Engineer: The target is the UPF0033 domain-containing protein from Archaeoglobus: MELKLIERGDFHELDCRNMVCPYPVIITKLAMQKVDRLEVLTNNPPSVRDIEKIAEKEGWRVEKRRDGEVWRIRIWR

The starting nanobody, numbered sequentially along its chain: QVQLVESGGGLVQAGGSLRLSCAASGSTSGIILMGWYRQAPGKQRELVATIFDNGKTDYADSVKGRFTISRDNAKNTVYLQMNSLKPEDTAVYYCRHDRYEDGDADYYWGQGTQVTVSS

Predicted complex (target, then binder):
């Protein structure tokens, strides 16, 4: 479970597709320690709620969009 | 609801070894990720090593091959074996546990333990 962040313009991309809870939210929390602008990919609906919740709790801004079966969740501070 | 206590820090000569321990007490179910961080004076706290509940580990490049993280899930305790210590390893070391239970993701920090490596 290596943390892989790929720079995509102003955001770093974190691919959590095909992971189930709680791993997407835990890995997202690790990434939030390293970068200030993060886009998380998940196809696990409970993880979308988990990520939104921890981002708001930590005072990060949140936007999400759905691209087919994949959610793209942008969080930044 | 969870308290983390680090131990095992101290003063050691370069090339020496230390073993850090961090024990959790309180509501310790659902601990998914355990980790060690460090902060040198005037620097930002940095991740040193992590270990998931399934045993998977990751390390900062600066410590790979010298440090080994392990955990005892029955005791909710995480360890950091630190070998071939260098003066640049001098820092306060903090443990962190990341927990997930009933849809809630939370985390806890320890108070820190000082590691000082003399030349």
């Amino acid at each position: 479970m290596e943390l892989k962040l790929i720079e995509r313009g102003d955001f770093h991309e974190l691919d959590c597709r095909n992971m189930v809870c709680p791993y997407p939210v835990i890995i997202t929390k690790l990434a939030m320690q390293k970068v200030d602008r993060l886009e998380v990919l998940t196809n696990n609906p409970p993880s979308v709620r988990d990520i939104e919740k921890i981002a708001e709790k930590e005072g990060w801004r949140v936007e999400k969009r759905r691209d087919g079966e994949v959610w793209r969740i942008r969080i930044w501070r | 609801q969870v308290q983390l206590v680090e131990s095992g820090g101290g003063l050691v000569q370069a090339g020496g070894s230390l073993r850090l321990s961090c024990a959790a007490s309180g509501s310790t179910s659902g601990i998914i990720l355990m980790g060690w961080y460090r902060q040198a004076p005037g620097k930002q706290r940095e991740l040193v090593a992590t270990i998931f509940d399934n045993g998977k580990t990751d390390y900062a490049d600066s410590v790979k091959g010298r440090f080994t993280i392990s955990r005892d899930n029955a005791k909710n305790t995480v360890y950091l074996q630190m070998n071939s210590l260098k003066p640049e390893d001098t820092a306060v070391y903090y443990c962190r546990h990341d927990r997930y239970e009933d849809g809630d993701a939370d985390y806890y920090w320890g108070q820190g333990t000082q590691v000082t490596v003399s030349s």

Analyst: Every structure and outcome here is a computed prediction, not a measurement.

Engineer: The first trial is I32F+G103E. The binder's I32, in CDR1, rests against target P22, Y23 and I26, while G103, in CDR3, grazes target D50 and K53. How does affinity compare with the starting baseline?

Analyst: Predicted affinity is far lower, so the baseline stays. No reliable binding arrangement emerges. Both edits add bulk and may crowd the interface, but their effects can't be separated.

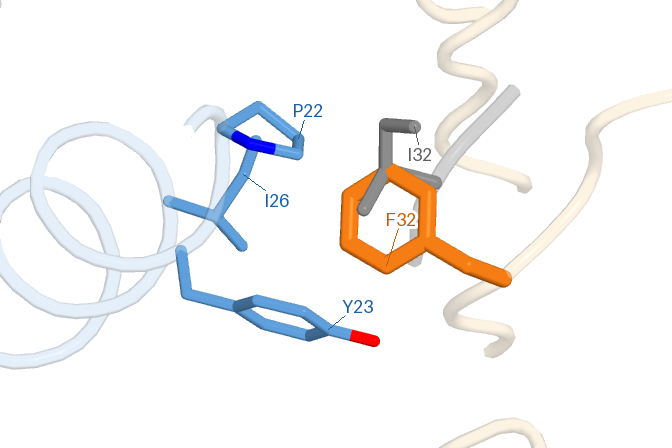
I32F beside target P22, Y23 and I26, with the old side chain gray, the new one orange and target residues blue. Dashes in these pictures mark polar contacts in a single prediction; a bond that most other predictions lack is treated as absent in the text.

Engineer: D98I replaces a CDR3 aspartate that forms a salt bridge with target K29. Does the binder attach better?

Analyst: No, it is predicted to attach about as before, and the edit is not kept. I98 packs against target I26 and L30, and binder D102, D104 and A105 gain polar contacts, while binder Y37 loses target Q33. These gains plausibly offset that loss and the missing salt bridge.

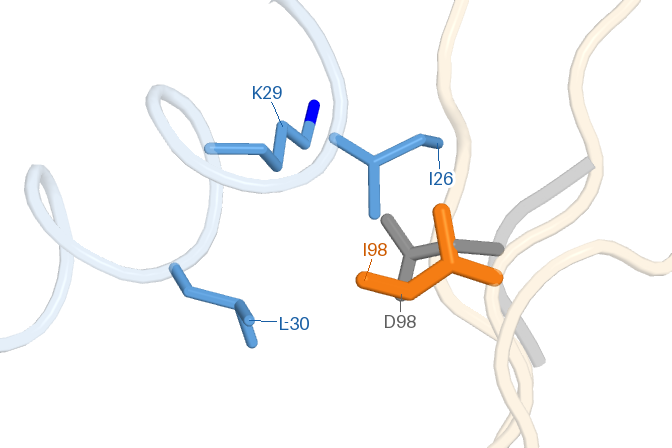
D98I with target I26, K29 and L30.

Engineer: N54F changes a CDR2 residue that only brushes target M1. Good idea or bad for binding?

Analyst: Good: predicted affinity rises, and this becomes the baseline. F54 lies against target Y23, and covering that ring with another aromatic probably helps. Binder D106 also gains a salt bridge to target K57, while binder F52 leaves target M1.

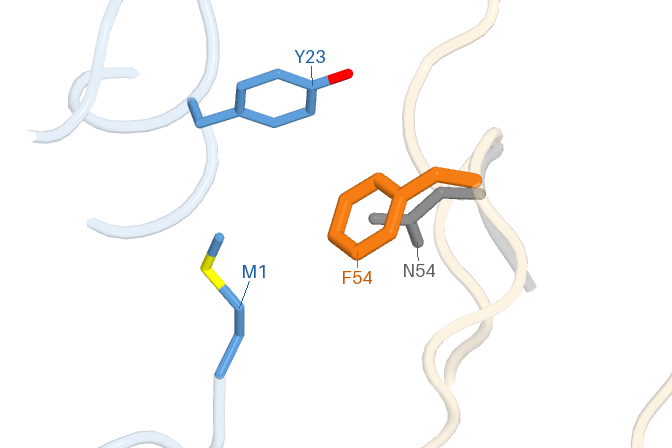
N54F with target M1 and Y23.

Engineer: Next is D53N+Y107D. In CDR2, D53 hydrogen-bonds to and packs against target Y23. In CDR3, Y107 now hardly reaches target K29 and E58. Does this bind better?

Analyst: Yes, better in the prediction, and both edits carry forward. N53 keeps the hydrogen bond. D107 lies against target K29 and forms a salt bridge with it, despite the like charge of target E58 nearby. Binder D98 picks up target I26, while D106 loses its backbone hydrogen bond to K29. The new charge pair may explain the gain, but neither edit is tested alone.

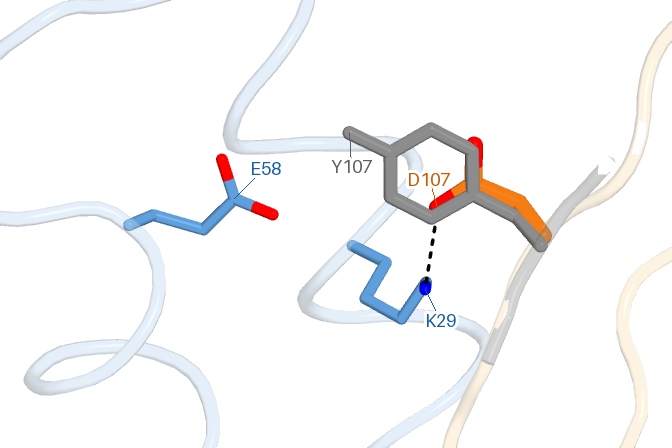
Y107D with target K29 and E58.

Engineer: D106Q+D107L changes the CDR3 aspartates paired with target K57 and K29, respectively. Is complex formation favored or disfavored?

Analyst: Strongly disfavored, by prediction, so the baseline holds. The binder finds no dependable placement. Neither glutamine nor leucine can form a salt bridge, so the likely cost is removing acidic partners from both lysines at once.

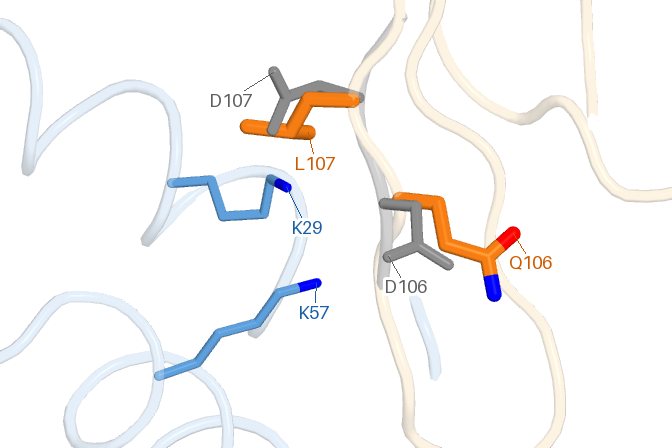
D106Q+D107L laid onto the baseline's pose, with target K29 and K57.

Engineer: In N53W+R96D, binder N53 hydrogen-bonds to target Y23, and R96, in CDR3, sits near the like-charged target K29. What happens to affinity?

Analyst: It is predicted to be far lower, and both edits are dropped. The modelled complex is too uncertain to read. Reversing the charge looks attractive beside a lysine, but it adds acid to an already acidic loop, and tryptophan may not fit where asparagine does. Either could be responsible.

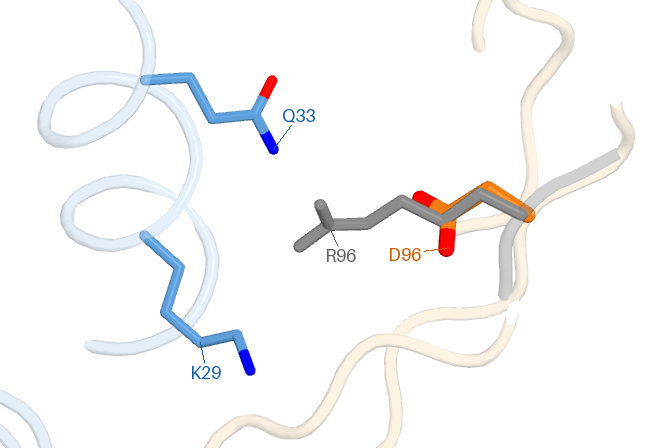
R96D laid onto the baseline's pose, with target K29 and Q33.

Engineer: Y100E+A105S is in CDR3. Y100 covers target C21, P22, V25 and D50 and hydrogen-bonds to D50, and A105 touches target V25. Does it attach better?

Analyst: No, it is expected to attach far less well, so the baseline remains. No trustworthy pose appears. Together the edits put polar groups against a largely nonpolar patch, and glutamate could also repel target D50.

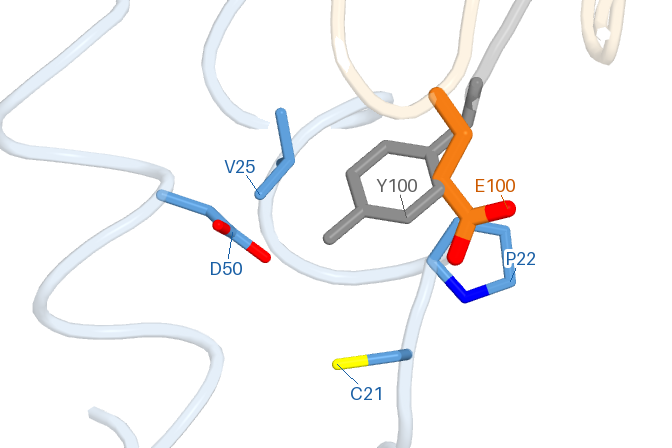
Y100E with target C21, P22, V25 and D50.

Engineer: R99I changes a CDR3 arginine with no consistent target contact. Good or bad for binding?

Analyst: Good: computed affinity rises, and R99I joins the baseline. I99 only skims target I26. Binder D106 regains its backbone hydrogen bond to target K29, and binder D58 is no longer close to the like-charged target E2. Direct contact explains little here. Isoleucine may steady the loop, or removing a positive charge may suit the target's nearby lysines.

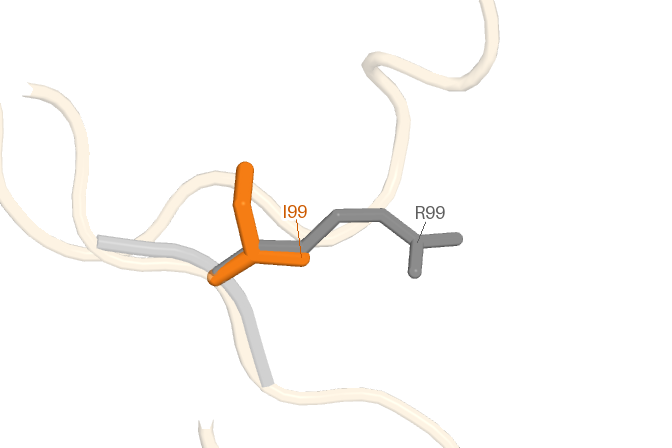
R99I, with no target residue close enough to be drawn.

Engineer: Now I32A+F52D. Binder I32 sits on target P22, Y23 and I26, and F52, in CDR2, on target Y23 and I27. Is binding better?

Analyst: No, predicted binding is far worse, and neither edit stays. There is no convincing docked arrangement. Shrinking one hydrophobic side chain and making the other charged probably strips the cover from this nonpolar stretch of helix, though the share of each is unknown.

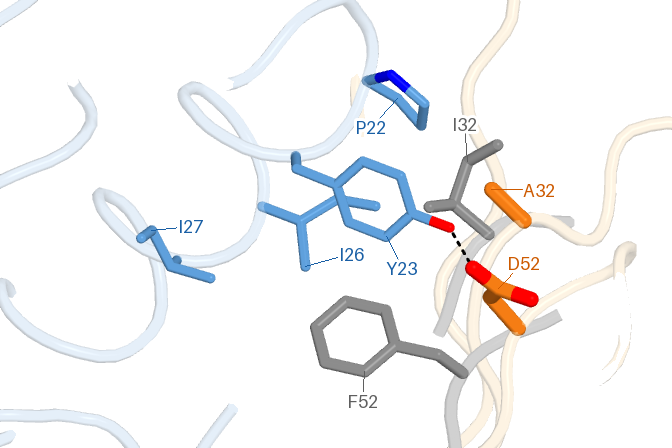
I32A+F52D with target P22, Y23, I26 and I27.

Engineer: Y100Q alone replaces the binder tyrosine spanning target C21, P22, V25 and D50. Is the complex favored?

Analyst: It is heavily disfavored in the prediction, leaving the baseline unchanged. The binder's position becomes uncertain. Glutamine can hydrogen-bond, but it lacks the broad ring, which suggests that polarity alone is not enough here.

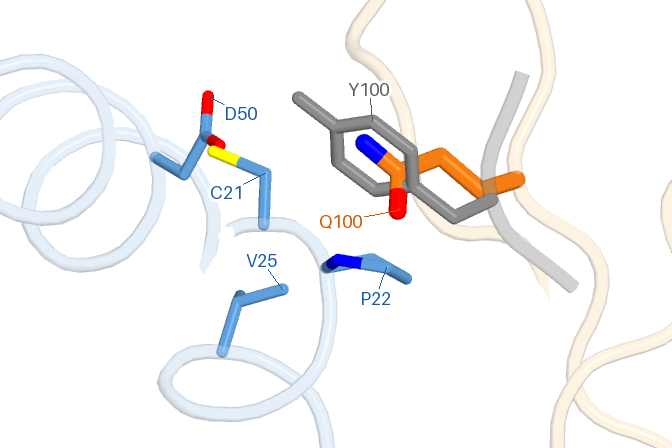
Y100Q with target C21, P22, V25 and D50.

Engineer: Y100V puts a small hydrophobic residue in place of that ring and its hydrogen bond to target D50. How does affinity compare?

Analyst: Modelled affinity is lower, so tyrosine stays. V100 packs against target P22 and I26 but no longer against C21, V25 or D50. Binder F52 also loses target I27, and D98 loses I26. Valine seems to preserve some nonpolar contact while lacking the reach and the hydroxyl.

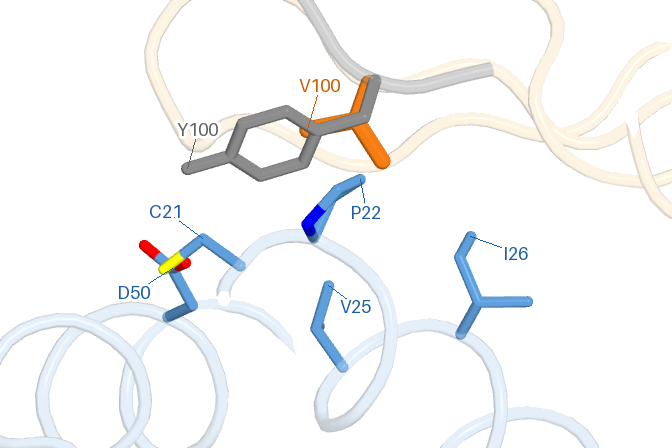
Y100V with target C21, P22, V25, I26 and D50.

Engineer: I32W changes only the CDR1 isoleucine against target P22, Y23 and I26. Does the binder attach better?

Analyst: No, predicted attachment is much weaker, and the edit is discarded. W32 still meets P22 and Y23 but loses I26, and binder D106 loses its backbone hydrogen bond to target K29. The large, flat ring probably fits this spot poorly.

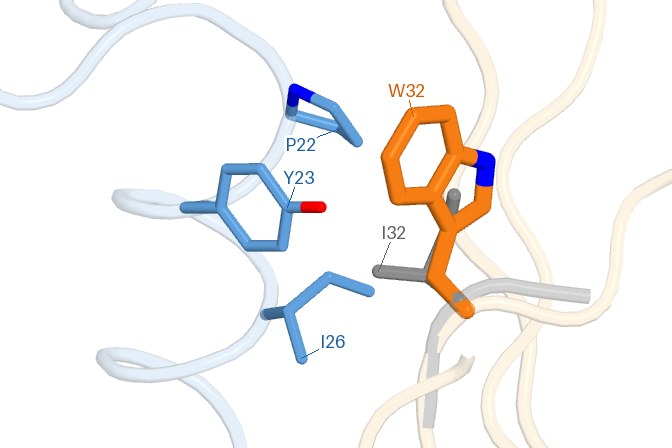
I32W with target P22, Y23 and I26.

Engineer: I32V+G103A trims that isoleucine on target P22, Y23 and I26, and adds a methyl to binder G103, whose backbone now hydrogen-bonds to target K53. Good or bad?

Analyst: Bad: predicted binding drops sharply, and the baseline stands. V32 keeps P22 and I26 but loses Y23, and A103 merely grazes target D50 and K53. Binder D104 loses its salt bridge to K53 and D98 its contact with I26, although binder K64 gains a salt bridge to target E2. Valine may be too short, or the loop may need glycine's flexibility, or both.

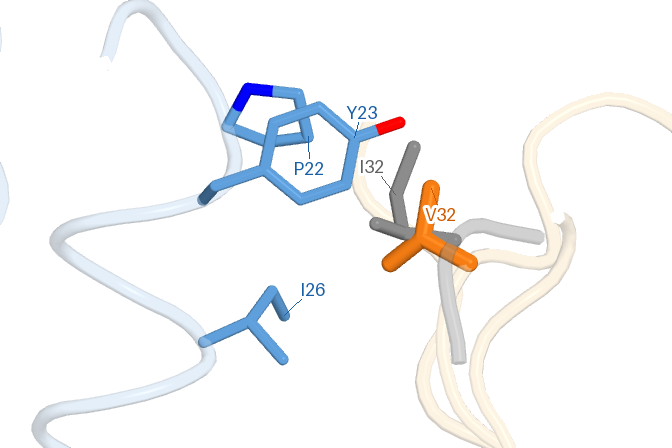
I32V with target P22, Y23 and I26.

Engineer: T50M+D58R changes two CDR2 residues that both pack against target M1. Does it bind better?

Analyst: No, worse as modelled, so neither is kept. M50 contacts target L30 instead, and R58 only brushes target M1, E2 and L3, forming no salt bridge. Binder F52 loses target I27, and D106 its backbone hydrogen bond to target K29. The longer side chains likely disturb the fit around M1.

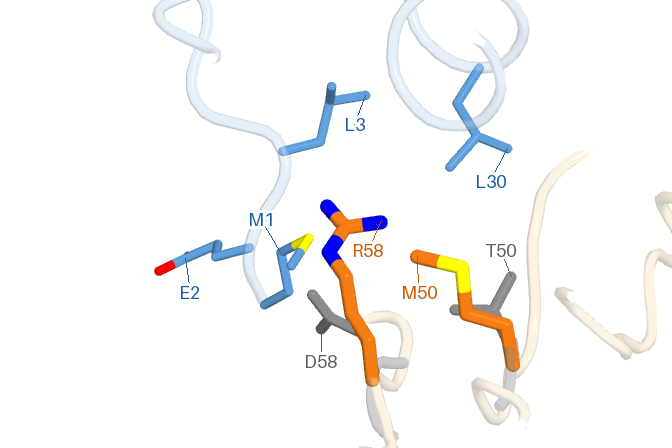
T50M+D58R with target M1, E2, L3 and L30.

Engineer: Y100W offers a larger aromatic where binder Y100 covers target C21, P22, V25 and D50 and hydrogen-bonds to D50. Favored or disfavored?

Analyst: Strongly disfavored, according to the prediction, and the baseline is retained. W100 packs against the same residues, but the hydrogen bond to D50 is gone. Binder A105 gains contact with target K29, while D106 loses its backbone bond there. Taken with glutamine and valine, this suggests the site needs both tyrosine's shape and its hydroxyl.

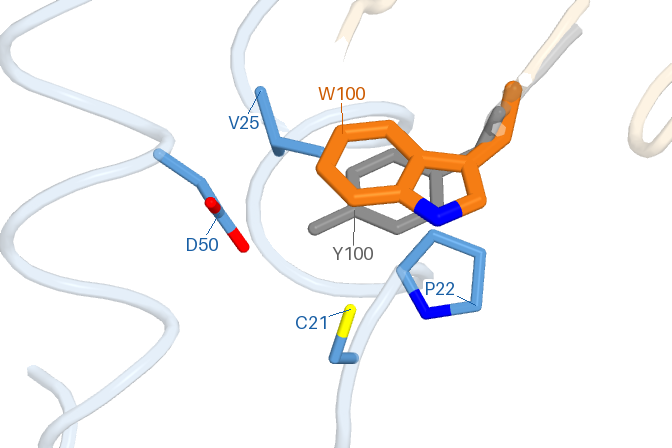
Y100W with target C21, P22, V25 and D50.

Engineer: Y59L changes a CDR2 residue whose backbone hydrogen-bonds to the backbone of target M1. Where does affinity land?

Analyst: Predicted affinity is roughly unchanged, and the baseline stays. L59 makes only glancing contact with M1, without that bond. The bond and the tyrosine ring apparently contribute little.

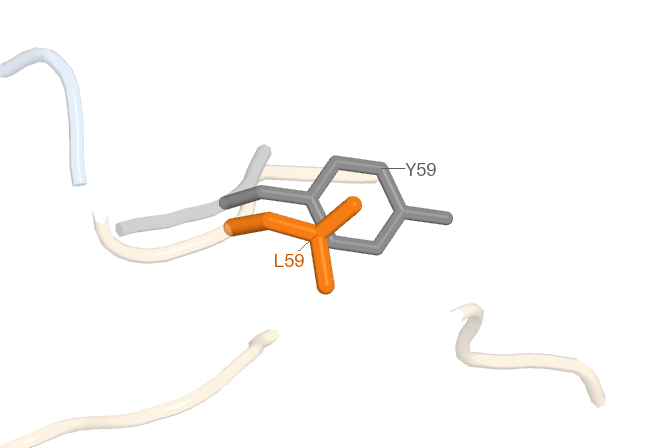
Y59L, with no target residue close enough to be drawn.

Engineer: Which design is best overall?

Analyst: The one carrying D53N+N54F+R99I+Y107D. It has a confidently modelled interface and is predicted to bind far better than the start: QVQLVESGGGLVQAGGSLRLSCAASGSTSGIILMGWYRQAPGKQRELVATIFNFGKTDYADSVKGRFTISRDNAKNTVYLQMNSLKPEDTAVYYCRHDIYEDGDADDYWGQGTQVTVSS

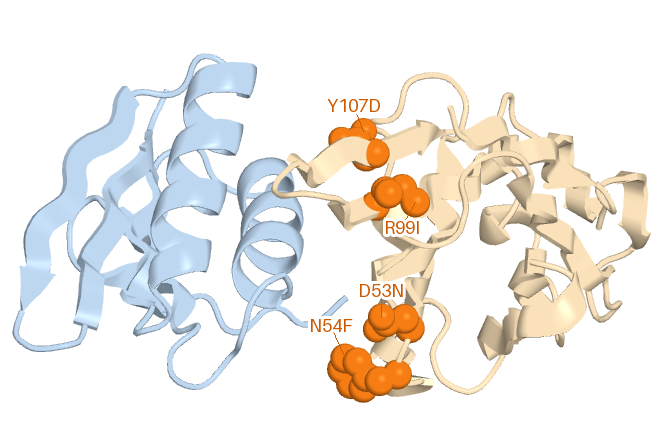
The whole final complex, with the target pale blue, the binder pale orange and side chains that differ from the start as orange spheres.

Engineer: What does this target want from a binder?

Analyst: The predictions favor closely fitted nonpolar cover over target P22, Y23, I26 and I27. On the binder, that means isoleucine at 32 and aromatics at 52 and 54, with N53 hydrogen-bonding to Y23. They favor tyrosine at 100, spanning target C21, P22 and V25 and bonding to D50, with isoleucine beside it at 99.

They also favor an acidic CDR3 facing the target's lysines: D98 and D107 for K29, D104 for K53 and D106 for K57. Position 98 can trade its charge for hydrophobic packing, and 59 tolerates leucine.

Avoid tryptophan at binder position 32, replacing Y100, neutralizing D106 and D107 together, or lengthening both 50 and 58. Evidence from paired edits is less specific, but it supports keeping G103 and A105 small, and it cautions against assuming that a charge reversal at R96 will help.